Interviewer: The target is an antitoxin Xre-like helix-turn-helix domain-containing protein from Burkholderiaceae: MLLVSPEQIAAVMALPRVPHSVAELDAQVRDGLPKSALREGVEHATRSAEERRALLARIVPEATFKRRRDKLSPDESEKTERLARIVATARYVWDDEGDAREFLNTMHPLLEGRTP

The starting design is an 80-residue minibinder: MKIVFSDFSLEENRKAFRRVALQIQDELLNIPDPEEMAEAVLEKLKELNIDIDGDEDSIKWMKKFLEKFIKLIEMVSELN

Predicted complex (target, then binder):
Amino acid sequence: MLLVSPEQIAAVMALPRVPHSVAELDAQVRDGLPKSALREGVEHATRSAEERRALLARIVPEATFKRRRDKLSPDESEKTERLARIVATARYVWDDEGDAREFLNTMHPLLEGRTP
Amino acid sequence: MKIVFSDFSLEENRKAFRRVALQIQDELLNIPDPEEMAEAVLEKLKELNIDIDGDEDSIKWMKKFLEKFIKLIEMVSELN
Repeated sequence: MLLVSPEQIAAVMALPRVPHSVAELDAQVRDGLPKSALREGVEHATRSAEERRALLARIVPEATFKRRRDKLSPDESEKTERLARIVATARYVWDDEGDAREFLNTMHPLLEGRTP
Repeated sequence: MKIVFSDFSLEENRKAFRRVALQIQDELLNIPDPEEMAEAVLEKLKELNIDIDGDEDSIKWMKKFLEKFIKLIEMVSELN
């Protein structure tokens, strides 16, 4: 169950066509999100270029991302939407962009346990 | 320092609660109950000389915030 609207999730990704329903957002994800959606999502979830690059690489290898012309794969798009949903939800819970970013970066130990 | 609390607006008290919850979030992850989570945050606030009044509206807000926090943690866990 979402704590935030499809519009709020889309805003994190700066989607050119704003979805007004979960179904519309899901359809855009299935069709492939623009590569800029991932760039925007990681920008909002991180506080440094190094963190941004690392988070992006977890979703798509950097070389593959650079070769993308326009759209992400369906799998990459699902991961991008999940990241955007987490960012939007963190902003809602903390009611402050700086605190939301700090929360997301503090969760690094939990994410790092997946990266031996 | 009760007098420090009387100088804070409701929004300032909410911000203080959220900031302390952020600072001790690792401890909160080990507490299964939102009410006990709230007590841990309030105890930490008292250590910092901030004693937020535990009236009914404040307790309701704290519980709702921590319920949202738990849902957010669940979402982050699913990312991995």

Where do they meet?

Designer: The binder's first and third helices cover a largely helical site. Helix 3 lays F65, F69, L72 and V76 along a hydrophobic patch that includes the target's V93, W94 and F103. From helix 1, R18 hydrogen-bonds to the backbone of target W94, and R19 forms salt bridges with target D99 and E102. All structures and changes in binding here are predictions, not measurements.

Interviewer: The first step is F65→L/F69→Y/V76→F, all in helix 3. What happens?

Designer: The predicted effect is strongly negative, so the starting design stays. Originally F65 and F69 both touch target W94, while V76 meets target F103 and M107. The variant cannot be placed reliably on the target, so there are no new contacts to compare and no single replacement to blame.

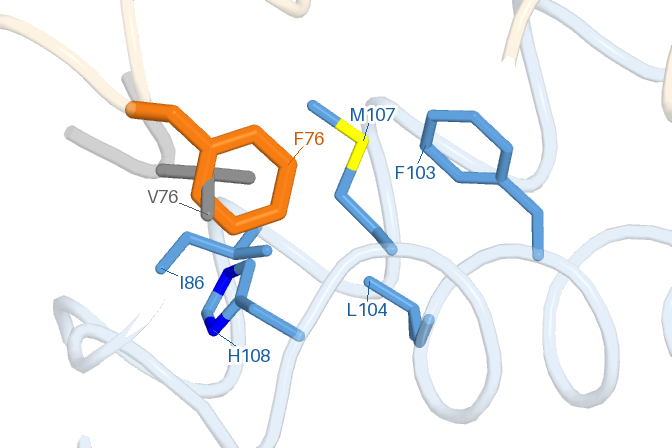
V76→F near target I86, F103 and M107, with the old side chain gray, the new one orange and target residues blue. In every panel, a dashed line is a polar contact in that particular model; the text follows the consensus of the predictions, so the two can differ.

Interviewer: What about M75→T?

Designer: It is expected to hurt, and is dropped. Methionine stretches from helix 3 across target R85, I86 and T89, whereas threonine only grazes R85 and I86. The short, branched side chain probably lacks the reach for this surface, even though binder L79 gains a contact with target R82.

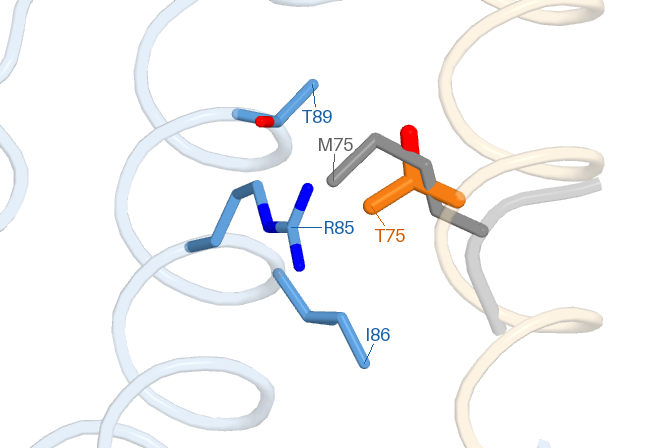
M75→T beside target R85, I86 and T89.

Interviewer: And V76→I?

Designer: Predicted binding is about the same, so valine stays. Valine touches target F103 and M107, and isoleucine touches I86 and F103. The extra carbon seems to fit, but it trades one hydrophobic neighbour for another.

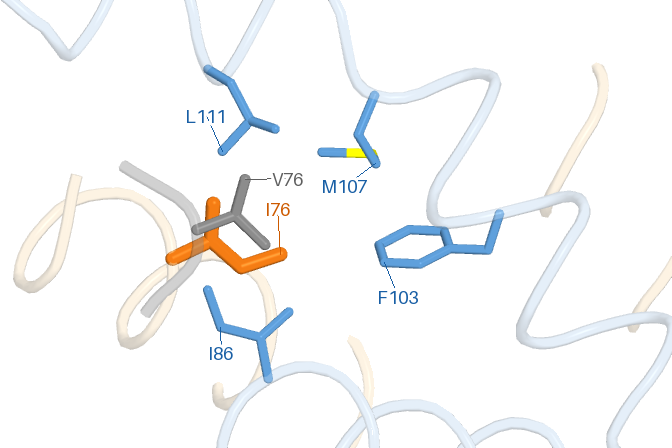
V76→I among target I86, F103, M107 and L111.

Interviewer: How does F65→I fare?

Designer: By the model, the design is far less likely to bind, and F65 is retained. Its ring rests against target V93 and W94, and with isoleucine no dependable complex emerges. Both residues are hydrophobic, so I infer that this spot needs the breadth of an aromatic ring.

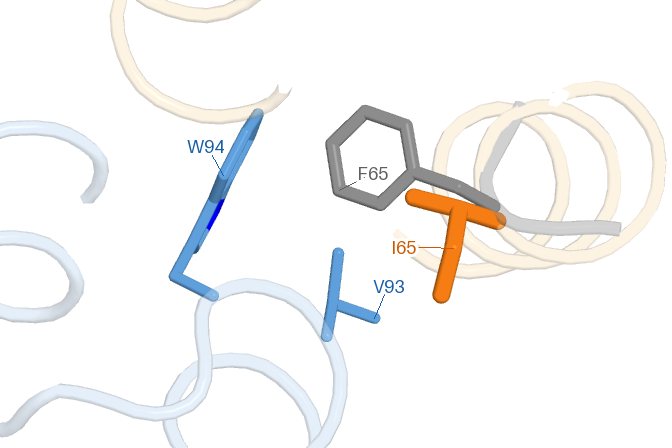
F65→I beside target V93 and W94.

Interviewer: What comes of R18→D/A21→L/I73→Y?

Designer: This is expected to hurt badly, and is discarded. Beforehand, R18 bonds to the backbone of target W94, A21 just brushes that residue, and I73 meets target F103 and M107. Afterwards the binder's placement is uncertain. Aspartate may be repelled by the target's nearby acidic residues, or the larger side chains may crowd the interface.

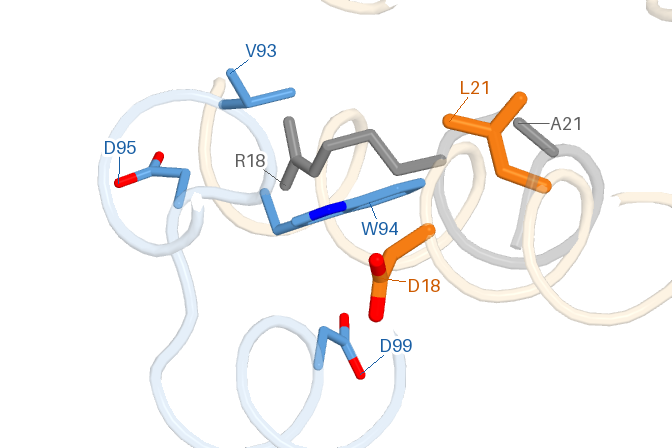
R18→D/A21→L near target V93, W94, D95 and D99, with the variant laid onto the earlier design's pose.

Interviewer: And K64→S/F65→W/K68→F?

Designer: The predicted effect is neutral, and none is adopted. Binder position 64 has no lasting contact either way, and F68 touches target L3 and Y92 just as lysine does. W65 still covers target V93 and W94, adding a hydrogen bond to the V93 backbone. That fits an aromatic preference at 65, although gains and losses could be cancelling.

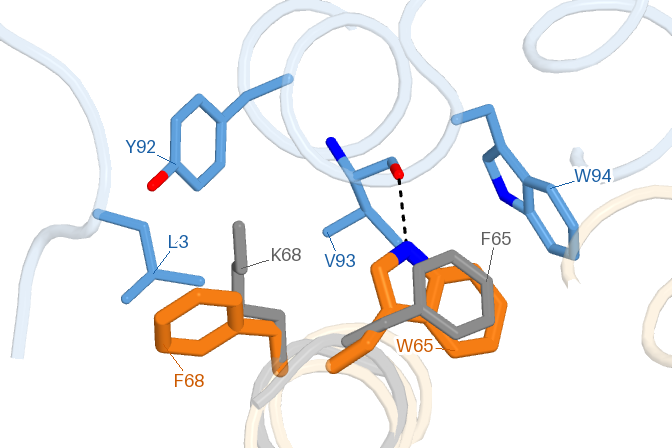
F65→W/K68→F with target L3, Y92, V93 and W94.

Interviewer: What does L79→F do?

Designer: It is expected to help, and the variant becomes the best design so far. At the end of helix 3, leucine reaches only target I86. Phenylalanine keeps that contact and adds target I59, R82, L83 and L111, while binder V76 picks up target L110. The ring appears to fill a mostly hydrophobic pocket that leucine leaves partly empty.

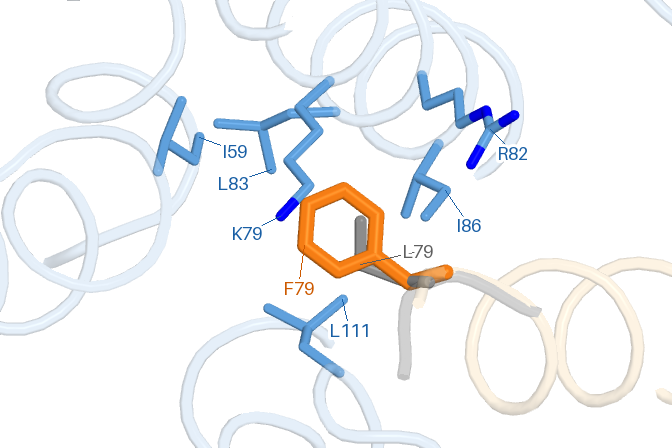
L79→F among target I59, R82, L83, I86 and L111.

Interviewer: With F79 in place, what about L22→V?

Designer: The model finds it about as likely to bind, so L22 stays. From helix 1, leucine contacts target W94, D99, E102 and F103, while valine contacts W94, F103 and M107. Binder R18 loses its hydrogen bond, and Q25 and I73 leave target F103, but binder N80 gains a bond to target R58. These shifts may offset one another.

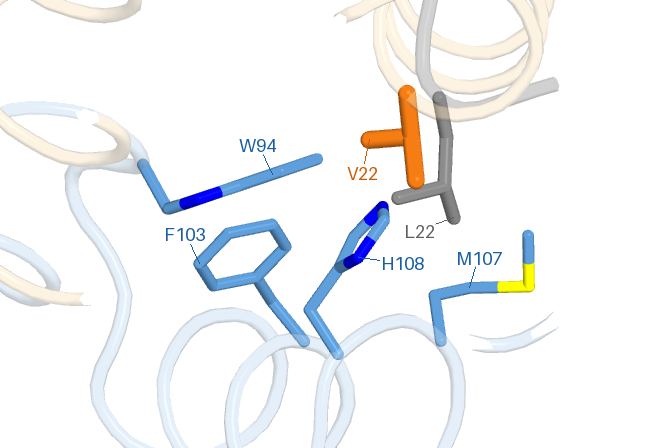
L22→V near target W94, F103 and M107, with the old binder laid onto the new pose.

Interviewer: And the combination L22→V/F69→Y/K71→L?

Designer: Its predicted effect is negative, and it is set aside. V22 holds only target W94, position 69 moves from target W94 to F103, and position 71 stays against target L3. Binder F65 also loses target W94, and Q25 loses target F103. Since L22→V alone is neutral, the cost presumably involves the other replacements, perhaps through poorer coverage of the target's tryptophan.

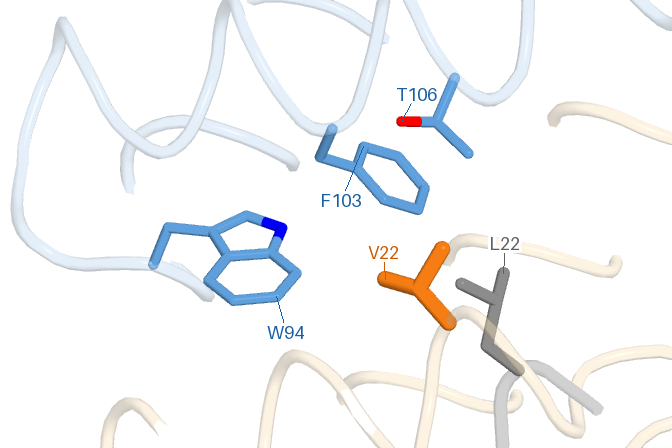
L22→V near target W94, F103 and T106, with the old binder laid onto the new pose.

Interviewer: How does K71→V/M75→Q/V76→I turn out?

Designer: This version is more likely to bind, by the model, and all three replacements enter the best design so far. V71 keeps target L3. Q75 gives up target I86 but still lies along R85 and T89, now hydrogen-bonding to T89. I76 retains target I86, F103 and L110 but not L111. Elsewhere, binder N80 bonds to target R58 and I73 leaves target M107. Glutamine plausibly offers methionine's reach with a useful polar tip, but its share is not isolated.

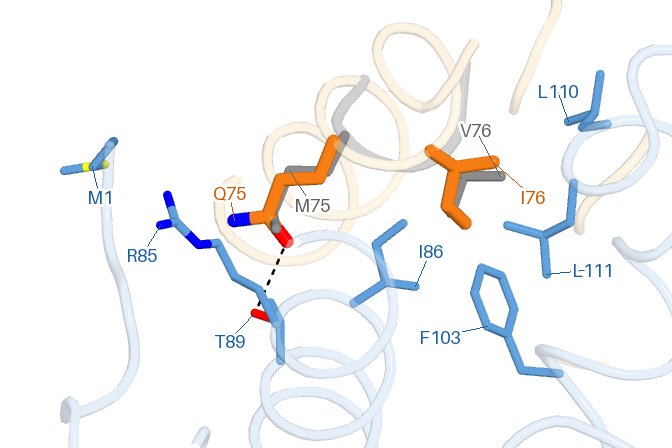
M75→Q/V76→I with target R85, I86, T89, F103 and L110.

Interviewer: From there, what does L72→Q do?

Designer: It is expected to hurt severely, so leucine remains. L72 sits at the centre of the interface, against target T89, A90, V93 and F103. Glutamine loses V93 and bonds to the backbone of target I86, while binder I76 gains target M107 and L111. Burying an amide strips away its water, which probably costs more than these contacts repay.

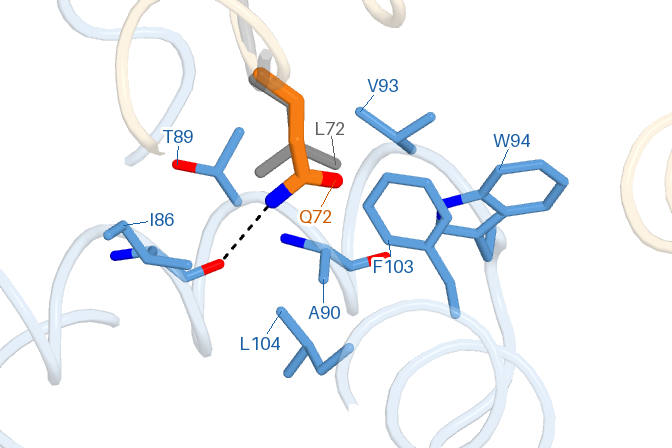
L72→Q among target I86, T89, A90, V93 and F103.

Interviewer: What about S9→N/Q25→S/D57→P?

Designer: The predicted effect is large and negative, and nothing is kept. Binder positions 9 and 57 have no stable target contact before or after. Shortening Q25 removes its contact with target F103, and the binder also loses R19's salt bridges and L22's contact with target W94. Helix 1 may be loosening, and proline could disturb helix 3, but the causes cannot be separated.

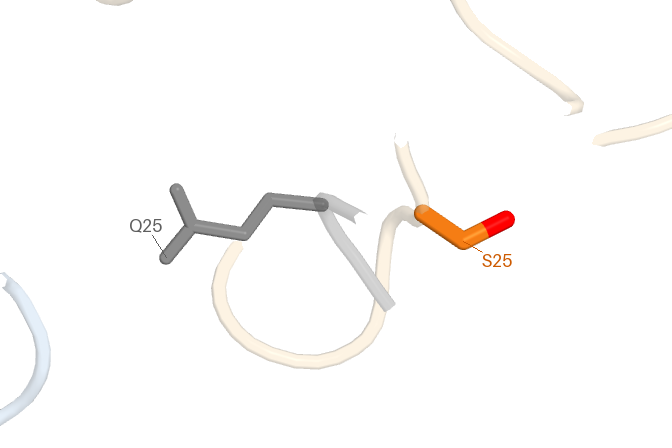
Q25→S, with the old binder laid onto the new pose and no target residue close enough to draw.

Interviewer: And L29→V/I70→L/S77→K?

Designer: The model makes binding less likely, so this step is not carried forward. V29 settles against target M107, which leucine only skims, while binder positions 70 and 77 remain without steady partners. Binder I76 gains target M107 and L111, and N80 bonds to the backbone of target L110. The contacts do not explain the decline.

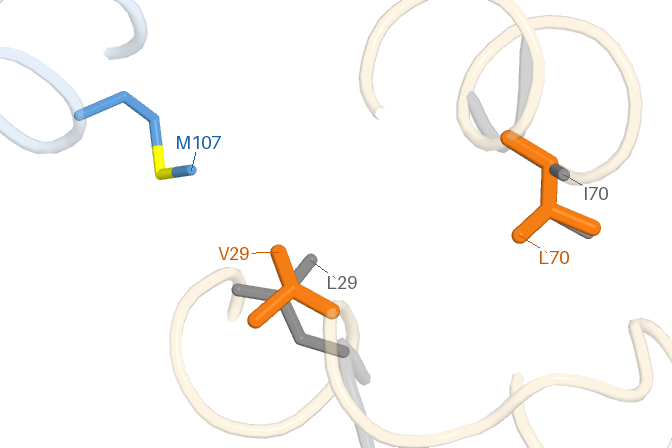
L29→V/I70→L with target M107.

Interviewer: What follows from R18→L/I73→R/Q75→N?

Designer: Together they are expected to hurt, and are left out. L18 still touches target W94, but its side chain cannot hydrogen-bond. R73 loses isoleucine's contact with target F103, and N75 keeps the bond to target T89 without lying along R85 and T89. Binder R19 also loses its bridge to target E102. These losses apparently outweigh new contacts from binder L29 and N80.

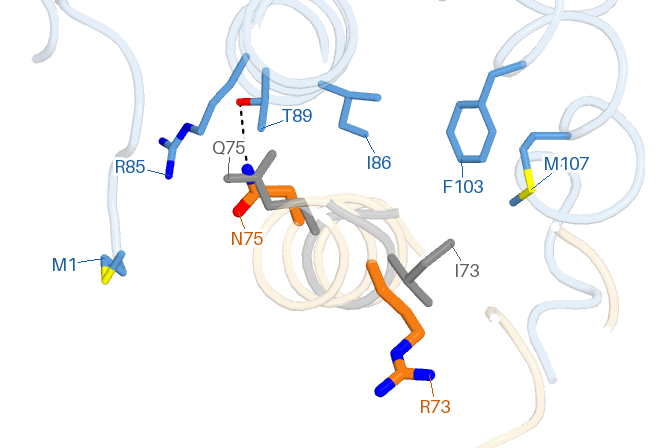
I73→R/Q75→N near target R85, T89, F103 and M107.

Interviewer: How about R19→T/F69→Y/I76→W?

Designer: Binding becomes much less likely, by the model, and the best design so far stands. T19 loses the salt bridges to target D99 and E102, while Y69 keeps target W94 and F103. W76 holds target I86 and F103 and swaps L110 for L104 and L111, and binder Q75 no longer rests against target R85 and T89. Lost charge pairing and excess bulk are both plausible causes.

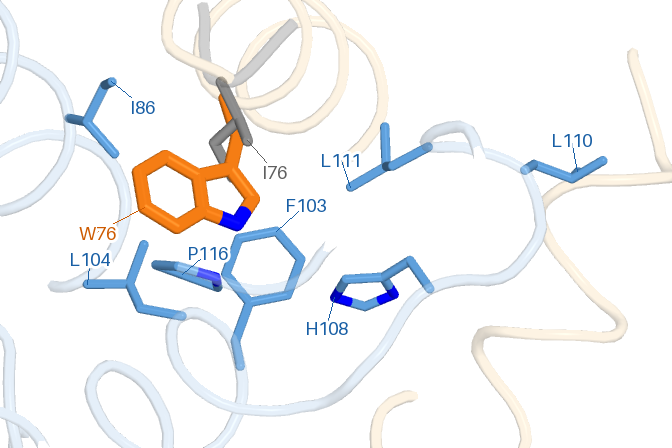
I76→W among target I86, F103, L104, L110 and L111.

Interviewer: And R19→W/Q25→Y/F79→S?

Designer: The predicted effect is sharply negative, so these are dropped. W19 leans on target W94 and E102 without arginine's salt bridges, and position 25 moves from target F103 to M107. S79 keeps only target R82 from the pocket that phenylalanine fills. The whole binder shifts and R18 loses its hydrogen bond, perhaps because anchors at both ends of the site are gone.

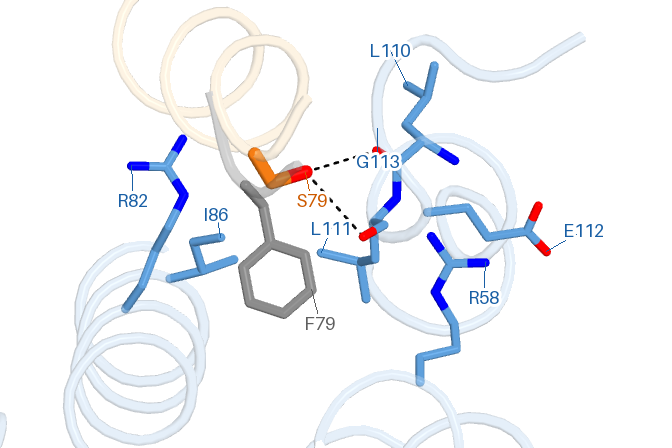
F79→S near target R58, R82, I86 and L111.

Interviewer: What does K68→F do alone?

Designer: It is expected to hurt a great deal, and lysine stays. Both side chains touch target L3 and Y92, so the contacts offer no explanation. The same replacement is part of an earlier neutral step, which suggests that its effect depends on the surrounding binder sequence.

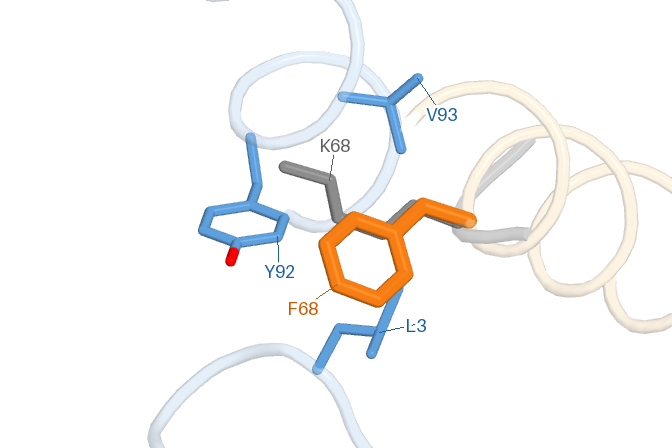
K68→F beside target L3, Y92 and V93.

Interviewer: What about L22→R/F69→H/F79→N?

Designer: By the model, this variant is far less likely to bind, and it is not kept. L22 and F69 both cover target W94 and F103, and F79 occupies the pocket by target I59 and L83. With the replacements, no trustworthy arrangement emerges. Putting charged or polar groups at all three positions probably removes too much hydrophobic contact.

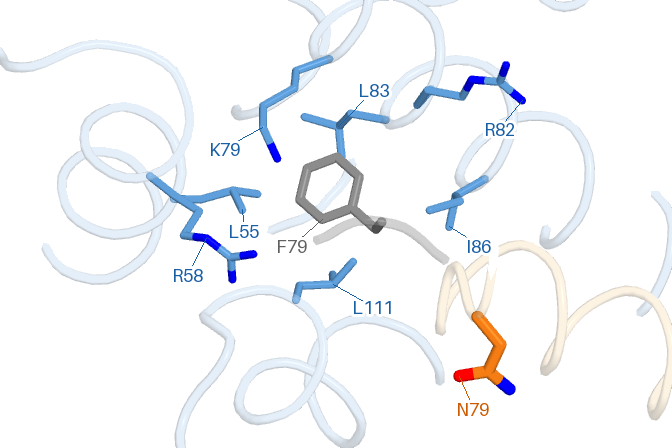
F79→N near target L55, R58, R82, L83 and I86, with the variant laid onto the earlier design's pose.

Interviewer: Which design is best overall?

Designer: The one carrying K71→V/M75→Q/V76→I/L79→F. It has a confidently predicted interface and, by the model, is far more likely to bind than the start. Its sequence is: MKIVFSDFSLEENRKAFRRVALQIQDELLNIPDPEEMAEAVLEKLKELNIDIDGDEDSIKWMKKFLEKFIVLIEQISEFN

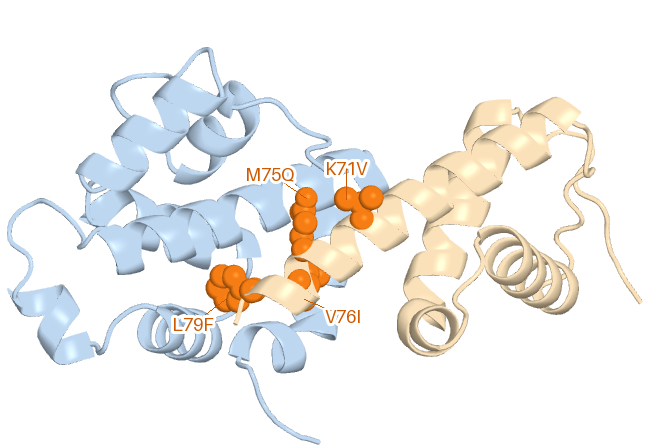
The whole final complex, with the target pale blue, the binder pale orange and the side chains that differ from the start as orange spheres.

Interviewer: So what does this target want from a binder?

Designer: The predictions favor a hydrophobic face on helix 3. The clearest evidence supports phenylalanine at binder position 79, in the pocket of target I59, R82, L83 and I86; an aromatic ring at 65, against target V93 and W94; and leucine at the central position 72. Modest aliphatic side chains suit binder positions 22 and 76. Position 75 seems to need the length of methionine or glutamine to span target R85 and T89.

Around that core, they favor keeping binder K68 and, less certainly because the evidence comes from combined replacements, F69 over target W94 and F103, R18 at the target's W94 backbone, and R19 opposite target D99 and E102. They disfavor a polar amide at binder position 72, isoleucine at 65 and a short side chain at 75, and probably also large aromatics at 76 and small polar residues at 79.